# Designing a nanobody against a RelE/ParE family toxin

The site on this type II toxin-antitoxin system RelE/ParE family toxin posed a mixed chemical problem. A binder had to cover greasy helical side chains, satisfy the backbone of an exposed strand and accommodate the polar and charged residues around both. All structures and binding effects described here came from a prediction model, not from laboratory tests.

Target sequence: MLQIVFNKISAAEVSSIPTLEQLDLLGDFQVSESTLQTLDDARFGKMEKDGKILYRYVAKDYRIYFEVIEGKVIVHRVLHANSLNDFLFRTNISPTAGEDEILSQSKHFWKLIDEGKNASKA

Starting nanobody: QVQLQESGGGLVQAGGSLRLSCAASGNIGSINLMGWYRQAPGKEREFVASIYTNGRTYYADSVKGRFTISRDNAKNTVYLQMNSLKPEDTAVYYCAVFILNPDTGLILSLYWGQGTQVTVSS

Co-folded model of the target and the binder:
């Protein structure tokens, strides 16, 4: 299992979740090199922009967006699915598309990821 | 780097007891949460118990009253005393360490152990 690292934004997002729910969510989130190479676990998804890879993990009602850098999982955002619906409405993307497809086409989504990516250490 | 070494798993008859140990090597910070998760075949990994550096504990309802978590801060070691074991406690048990920011309490990072098998026969 790879080390998982949070920043100020993603750590704050985790801390807003009630403690037992938070512990369950973090326990569900497991990343290995083999899982990322095969992506045969449907909870994982992969998005790409400008040659950079962003991974998504579905943890019940939450989405964990992360990159792998130097063998570490760097968590950029931990977002409730409902907050993504509000965001997607503002991006004017077709409601029939899949969630990852909709978000990957949105400049506003990638700005959200970049804010997490550029956040200071937690 | 932090490494987690689990021990104490094995085969035991229903009604029996086992004691799990997990020693953390490396720097786990002055404030952390050590805990146990378990995963049975075909099931999601579930929270079992955790203990903060200050001794505060959390338990899943399914183990409350039967399992006791404790820690030795000098050795960076967490223990899980499992009493009145049932066949449904059969799982791989995983140690976890959540390193926390001592000023804010926010999660900085998460490490996983490799797991130890517990089998409870009827």
């Amino acid at each position: 299992m790879l080390q998982i690292v949070f920043n100020k934004i993603s750590a704050a997002e985790v801390s807003s979740i009630p403690t037992l729910e938070q512990l369950d969510l973090l326990g569900d989130f497991q990343v290995s090199e083999s899982t990322l190479q095969t992506l045969d676990d449907a909870r994982f998804g992969k998005m790409e922009k400008d040659g950079k890879i962003l991974y998504r993990y579905v943890a019940k009602d939450y989405r964990i967006y992360f990159e792998v850098i130097e063998g570490k999982v760097i968590v950029h955002r931990v977002l409730h699915a409902n907050s993504l619906n509000d965001f997607l409405f503002r991006t004017n993307i077709s409601p029939t598309a899949g969630e990852d497809e909709i978000l990957s086409q949105s400049k506003h989504f990638w700005k959200l990821i970049d804010e997490g990516k550029n956040a200071s250490k937690a | 780097q932090v490494q987690l070494q689990e021990s104490g798993g094995g085969l035991v008859q229903a009604g029996g007891s086992l004691r799990l140990s997990c020693a953390a090597s490396g720097n786990i910070g002055s404030i952390n949460l050590m805990g146990w998760y378990r995963q049975a075949p075909g099931k999601e990994r579930e929270f079992v118990a955790s203990i903060y550096t200050n001794g505060r504990t959390y338990y899943a309802d399914s183990v409350k009253g039967r399992f006791t978590i404790s820690r030795d801060n000098a050795k960076n070691t967490v223990y899980l005393q499992m009493n009145s074991l049932k066949p449904e406690d059969t799982a791989v048990y995983y140690c976890a360490v959540f390193i926390l920011n001592p000023d804010t309490g926010l999660i900085l990072s998460l490490y996983w152990g490799q797991g130890t098998q517990v089998t409870v026969s009827s």

Numbering runs sequentially along each chain rather than following an antibody scheme. At the start, the binder's framework and CDR2 lay against the target helix bearing Leu20 and Leu23, while CDR3 paired with the strand bearing Ile4 and Phe6. Each design was made from the best one so far, called the template.

Design 1. According to the prediction, the Y52F variant bound the target worse than the template. Neither tyrosine nor phenylalanine at this CDR2 position made steady contact with the target, so the contacts did not explain the cost of removing the hydroxyl. The starting sequence remained the template.

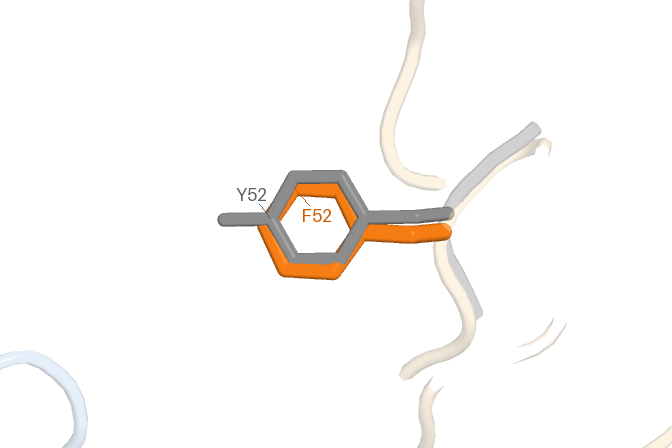
Y52F with no target residue near enough to draw; close-ups show old side chains in gray, new ones in orange and target residues in blue. Here and below, any dashes link polar atoms that lie close in one sampled model; some don't hold up in repeat predictions, and the text doesn't count them.

Design 2. Benchmarked against the template, the variant with L33W, N101Y and L108E ranked higher for predicted binding. In CDR1, Trp33 rested against target Leu23, which the smaller leucine had only grazed. In CDR3, Tyr101 gave up a hydrogen bond to the backbone of target Ala122, while Glu108 kept the backbone bond to target Phe6 and shifted its side-chain contact from Ala122 to Ala11.

Binder Ser50, Tyr52 and Phe98 gained contacts with target Leu23, Thr19 and Phe6 respectively, although Phe98 left Leu23 and binder Arg45 lost target Gln30. Fuller coverage of the helix may have helped, but this design did not separate the substitutions. All three were carried forward.

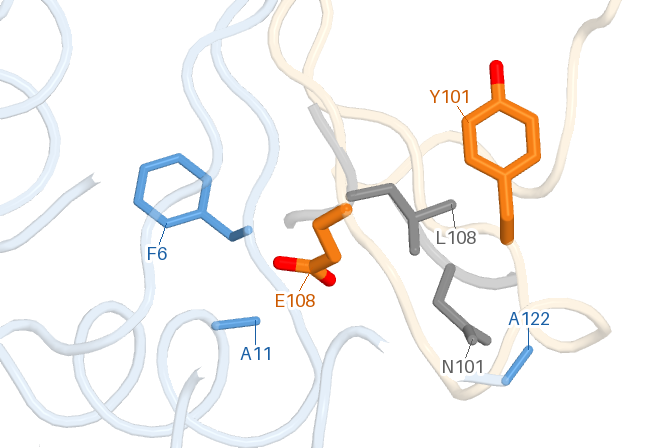
L108E and N101Y with target Phe6, Ala11 and Ala122.

Design 3. Binding was modelled for W33R, Y52R, F98L and E108L, which together hurt it badly. Arg33 traded contact with target Leu23 for a hydrogen bond to Gln22, Arg52 scarcely reached target Thr19, and Leu98 lost target Phe6. Leu108 kept the glutamate's contacts, but binder Phe47 and Tyr58 both came away from target Leu20. The new polar bond apparently could not repay the lost hydrophobic contact, and the template was kept.

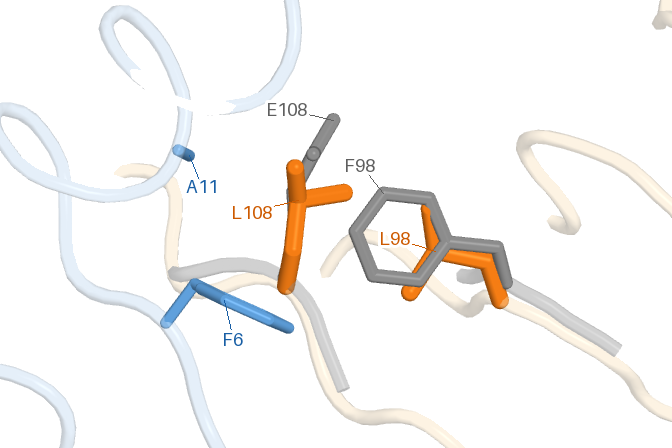
E108L and F98L with target Phe6 and Ala11.

Design 4. In the variant with S50R, F98Y, E108D and Y111R, predicted recognition of the target was far poorer. The model could not place the binder reliably, so new contacts were unknown. In the template, Ser50 touched target Leu23, Phe98 and Glu108 engaged target Phe6, and Tyr111 hydrogen-bonded to target Gln3. A long, charged arginine beside Leu23 was one plausible liability among several. None was retained.

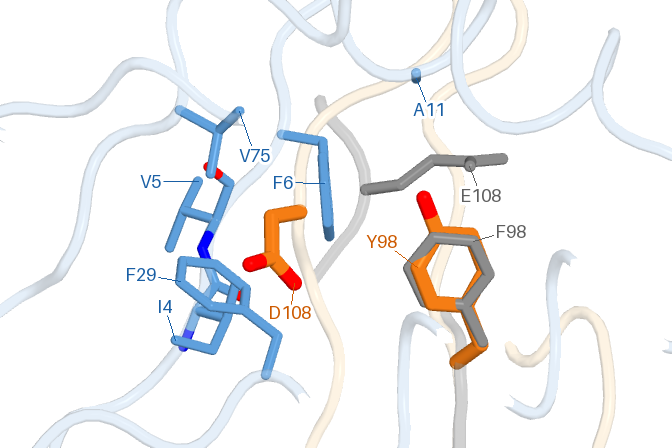
E108D and F98Y laid onto the template's pose, with target Ile4, Val5, Phe6, Ala11, Phe29 and Val75.

Design 5. The prediction had the variant with Y58T, F98G, I107V and L110N binding far worse than the template, with no dependable binding mode. It removed the rings that had met target Thr19, Leu20 and Phe6, shortened the lightly engaged Ile107, and put a polar amide where Leu110 had met target Leu26. So much lost nonpolar surface probably undermined the interface, and the template stood.

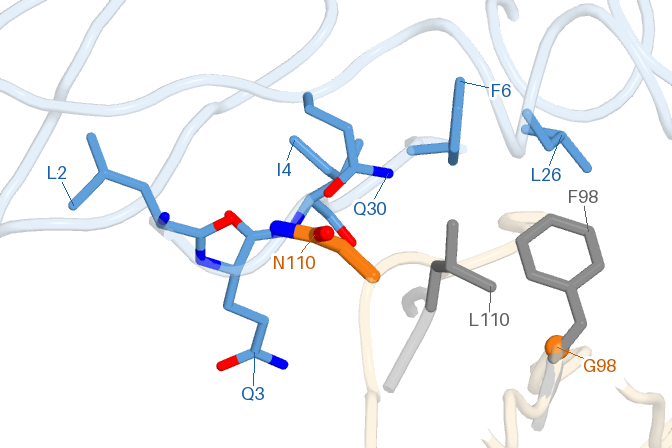
L110N and F98G laid onto the template's pose, with target Leu2, Gln3, Ile4, Phe6, Leu26 and Gln30.

Design 6. Set against the template, S109V ranked higher for predicted binding. Serine at this CDR3 position had only brushed the target strand, whereas valine lay against its Gln3 and Val5. Valine is nonpolar and favors strand geometry, which probably outweighed the loss of binder Tyr111's hydrogen bond and close contact with Gln3. This became the template.

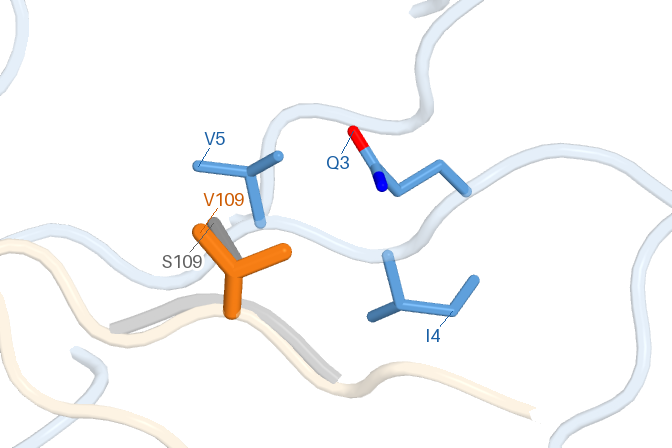
S109V with target Gln3, Ile4 and Val5.

Design 7. Binding was computed for Y52K, Y58L and L106V, which together weakened it sharply. No trustworthy complex emerged. The CDR2 tyrosines had covered target Thr19 and Leu20, and Leu106 had leaned on target Lys8. Losing both broad rings from the helix was a plausible cause, though untested separately. The substitutions were dropped.

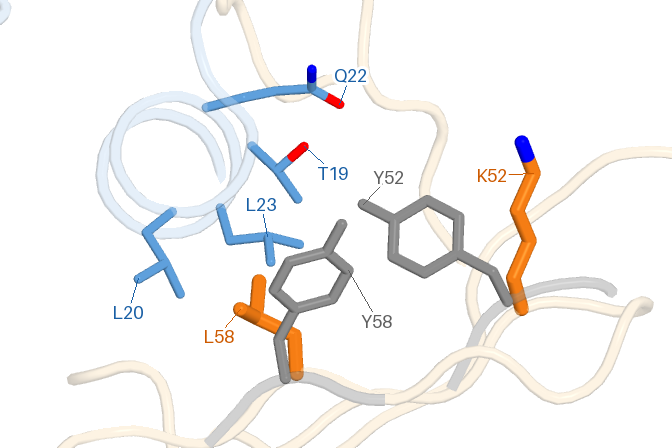
Y52K and Y58L laid onto the template's pose, with target Thr19, Leu20, Gln22 and Leu23.

Design 8. In the E108W variant, predicted recognition of the target was essentially intact. Tryptophan, like glutamate, made the backbone hydrogen bond to target Phe6 and touched Ala11. That such different residues performed alike suggested that the backbone mattered more here than the side chain. Glu108 stayed.

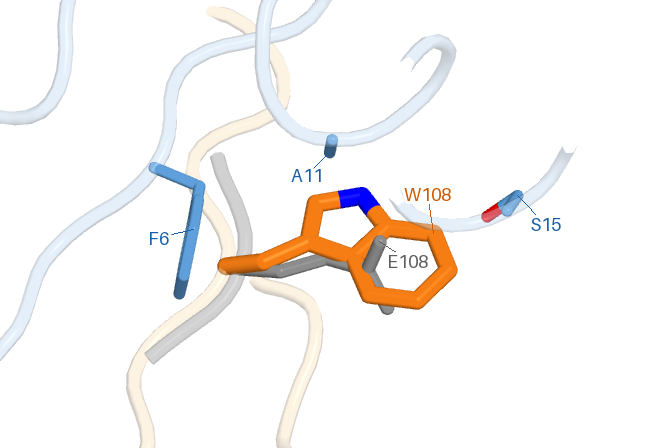
E108W with target Phe6, Ala11 and Ser15.

Design 9. According to the model, L110R bound far worse than the template, and its placement was uncertain. Leu110 had joined the backbone of target Ile4 while its side chain met Leu26. Arginine probably forced a long, charged group into a hydrophobic space between strand and helix. Leucine was kept.

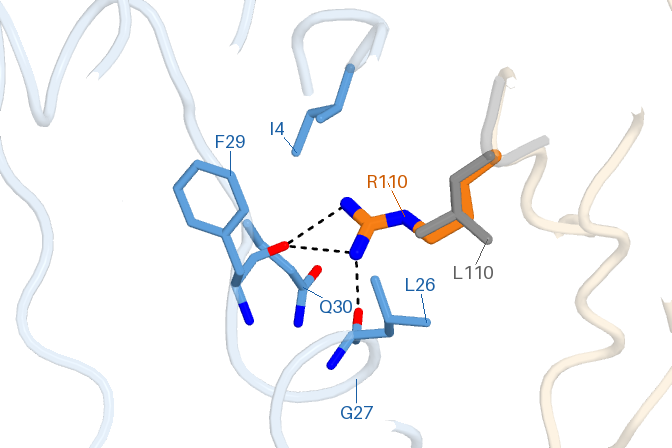
L110R with target Ile4, Leu26, Gly27, Phe29 and Gln30.

Design 10. Compared with the template, the variant with Y58F, L106I and I107M ranked about equally for predicted binding. Phe58 still covered target Thr19 and Leu20, suggesting that the hydroxyl was dispensable. Ile106 added a backbone hydrogen bond to target Lys8, and Met107 settled against target Val5. These additions brought no net gain and were not adopted.

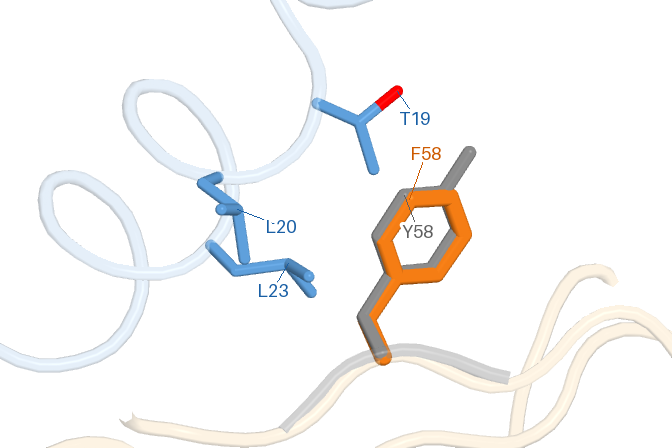
Y58F with target Thr19, Leu20 and Leu23.

Design 11. Binding was predicted for S50L, G105Y, E108W and Y111Q, which together reduced it greatly. Leu50 still met target Leu23, Tyr105 reached target Ala122, Trp108 kept the existing contacts, and Gln111 remained marginal to target Gln3. However, binder Tyr52, Tyr58 and Leu106 lost target Thr19, Leu20 and Lys8 respectively. Since E108W alone had been neutral, added bulk at 50 or 105 may have displaced the binder. The template was unchanged.

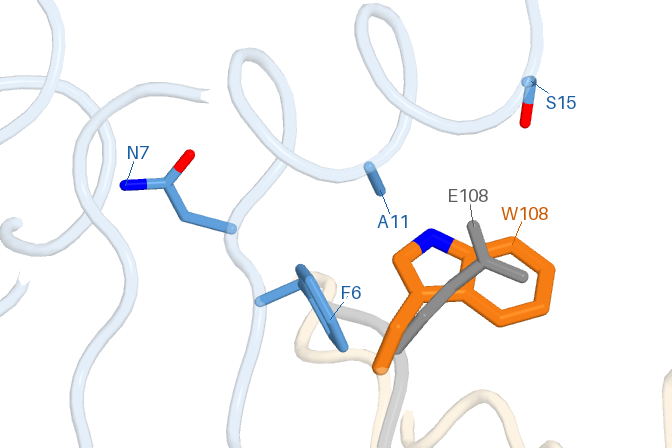
E108W with target Phe6, Asn7, Ala11 and Ser15.

Design 12. With Y59D, L106F, V109F and L110I, modelled recognition of the target was much poorer. Asp59 lost a faint contact with target Leu20, and Phe106 moved from target Lys8 to Val5 and Ile74. Phe109 kept target Val5 but lost Gln3, while Ile110 held the backbone bond but touched target Ile4 instead of Leu26. The substitutions in CDR3 were all hydrophobic, hinting that shape mattered too. None was kept.

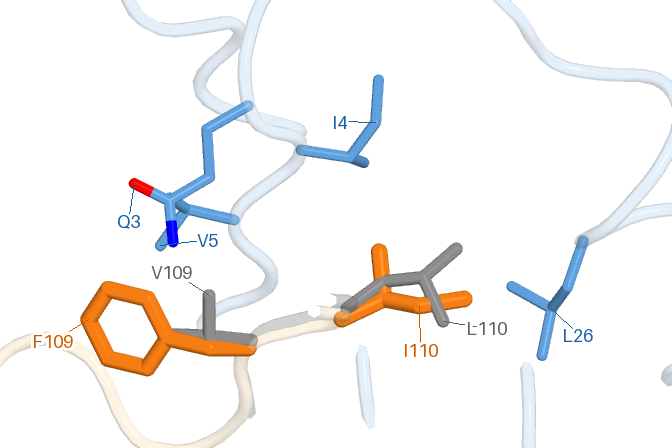
L110I and V109F with target Gln3, Ile4, Val5 and Leu26.

Design 13. The N54D variant was predicted to bind much like the template. Neither residue at this CDR2 position made steady contact with the target, so the added charge presumably stayed in solvent. Asn54 remained.

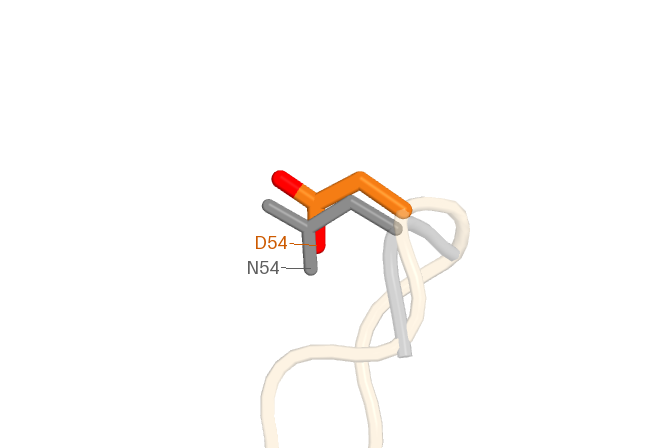
N54D, with no target residue near enough to draw.

Design 14. Benchmarked against the template, W33L ranked lower for predicted binding. Leucine still touched target Leu23, and binder Tyr58 gained contact with it too, so the contacts alone did not explain the drop. The larger indole probably covered the helix more fully. This reversal isolated a benefit of Trp33, which was retained.

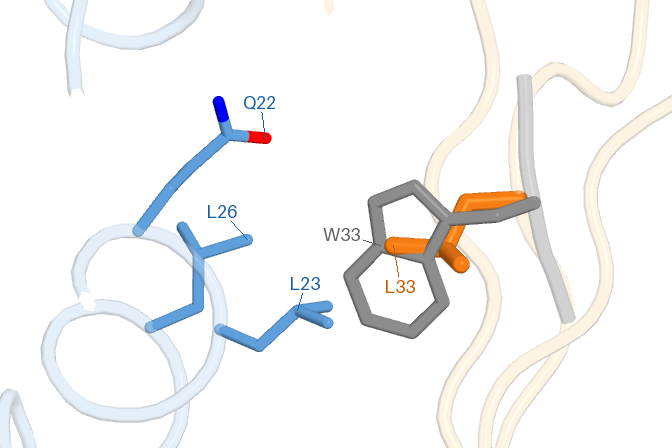
W33L with target Gln22, Leu23 and Leu26.

Design 15. Binding was modelled for Y52F, T57I, T104R and L106G, which together helped it. Phe52 kept target Thr19 and added Leu23, while binder Tyr58 gained target Leu23 and binder Phe98 gained target Leu26. Position 57 stayed clear of the target, Arg104 came near the like charge of target Lys72, and Gly106 only skimmed target Asn7 and Lys8. Closer seating on the helix may explain the gain, but Y52F alone had ranked lower in the starting sequence, so it could not be credited individually. All four entered the template.

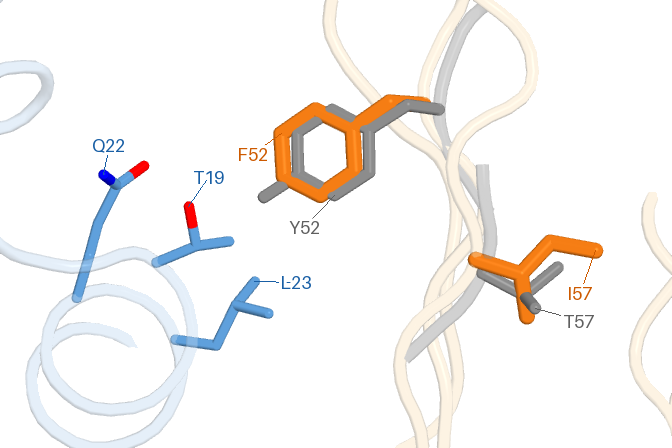
Y52F and T57I with target Thr19, Gln22 and Leu23.

Design 16. In the L110T variant, predicted recognition of the target was poorer. Threonine preserved the backbone bond to target Ile4 but no longer reached Leu26, suggesting that strand pairing alone was not enough here. Leu110 was kept.

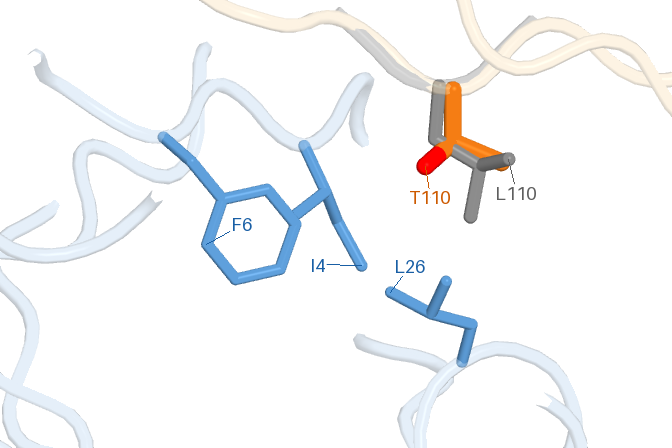
L110T with target Ile4, Phe6 and Leu26.

Design 15 was the best overall and ranked far above the start for predicted binding, with a confidently modelled interface. It carried L33W, Y52F, T57I, N101Y, T104R, L106G, L108E and S109V.

Final nanobody: QVQLQESGGGLVQAGGSLRLSCAASGNIGSINWMGWYRQAPGKEREFVASIFTNGRIYYADSVKGRFTISRDNAKNTVYLQMNSLKPEDTAVYYCAVFILYPDRGGIEVLYWGQGTQVTVSS

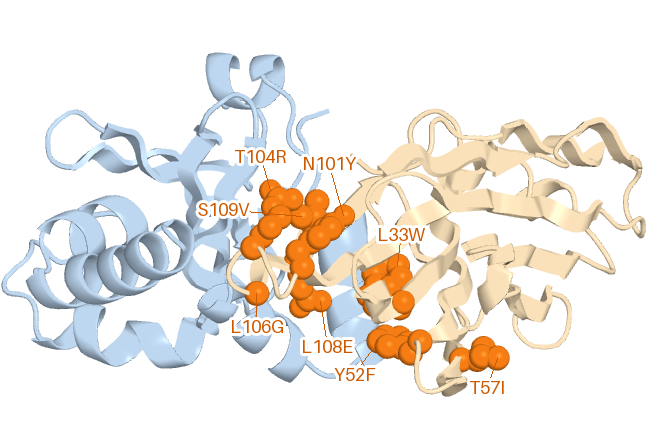
The final complex, with the target pale blue, the binder pale orange and side chains that differ from the start as orange spheres.

## What the predictions favored

On the target helix, the predictions favored broad aromatic cover of Thr19, Leu20, Leu23 and Leu26. Binder Trp33 had the most direct support, alongside rings at 52, 58 and 98 and a small residue at 50. Framework Tyr37, Phe47 and Trp112 completed this surface and Glu44 formed a salt bridge with target Arg43, though none of these was varied.

Along the target strand, they favored backbone pairing from binder 108 and 110 to target Phe6 and Ile4. Position 108 accepted glutamate or tryptophan, 109 preferred valine to serine, and 110 did best with leucine reaching target Leu26. Charged or short polar residues at 110 were the clearest things to avoid. Stripping rings from the interface or enlarging residue 50 also looked unfavorable, although that evidence came from combined substitutions.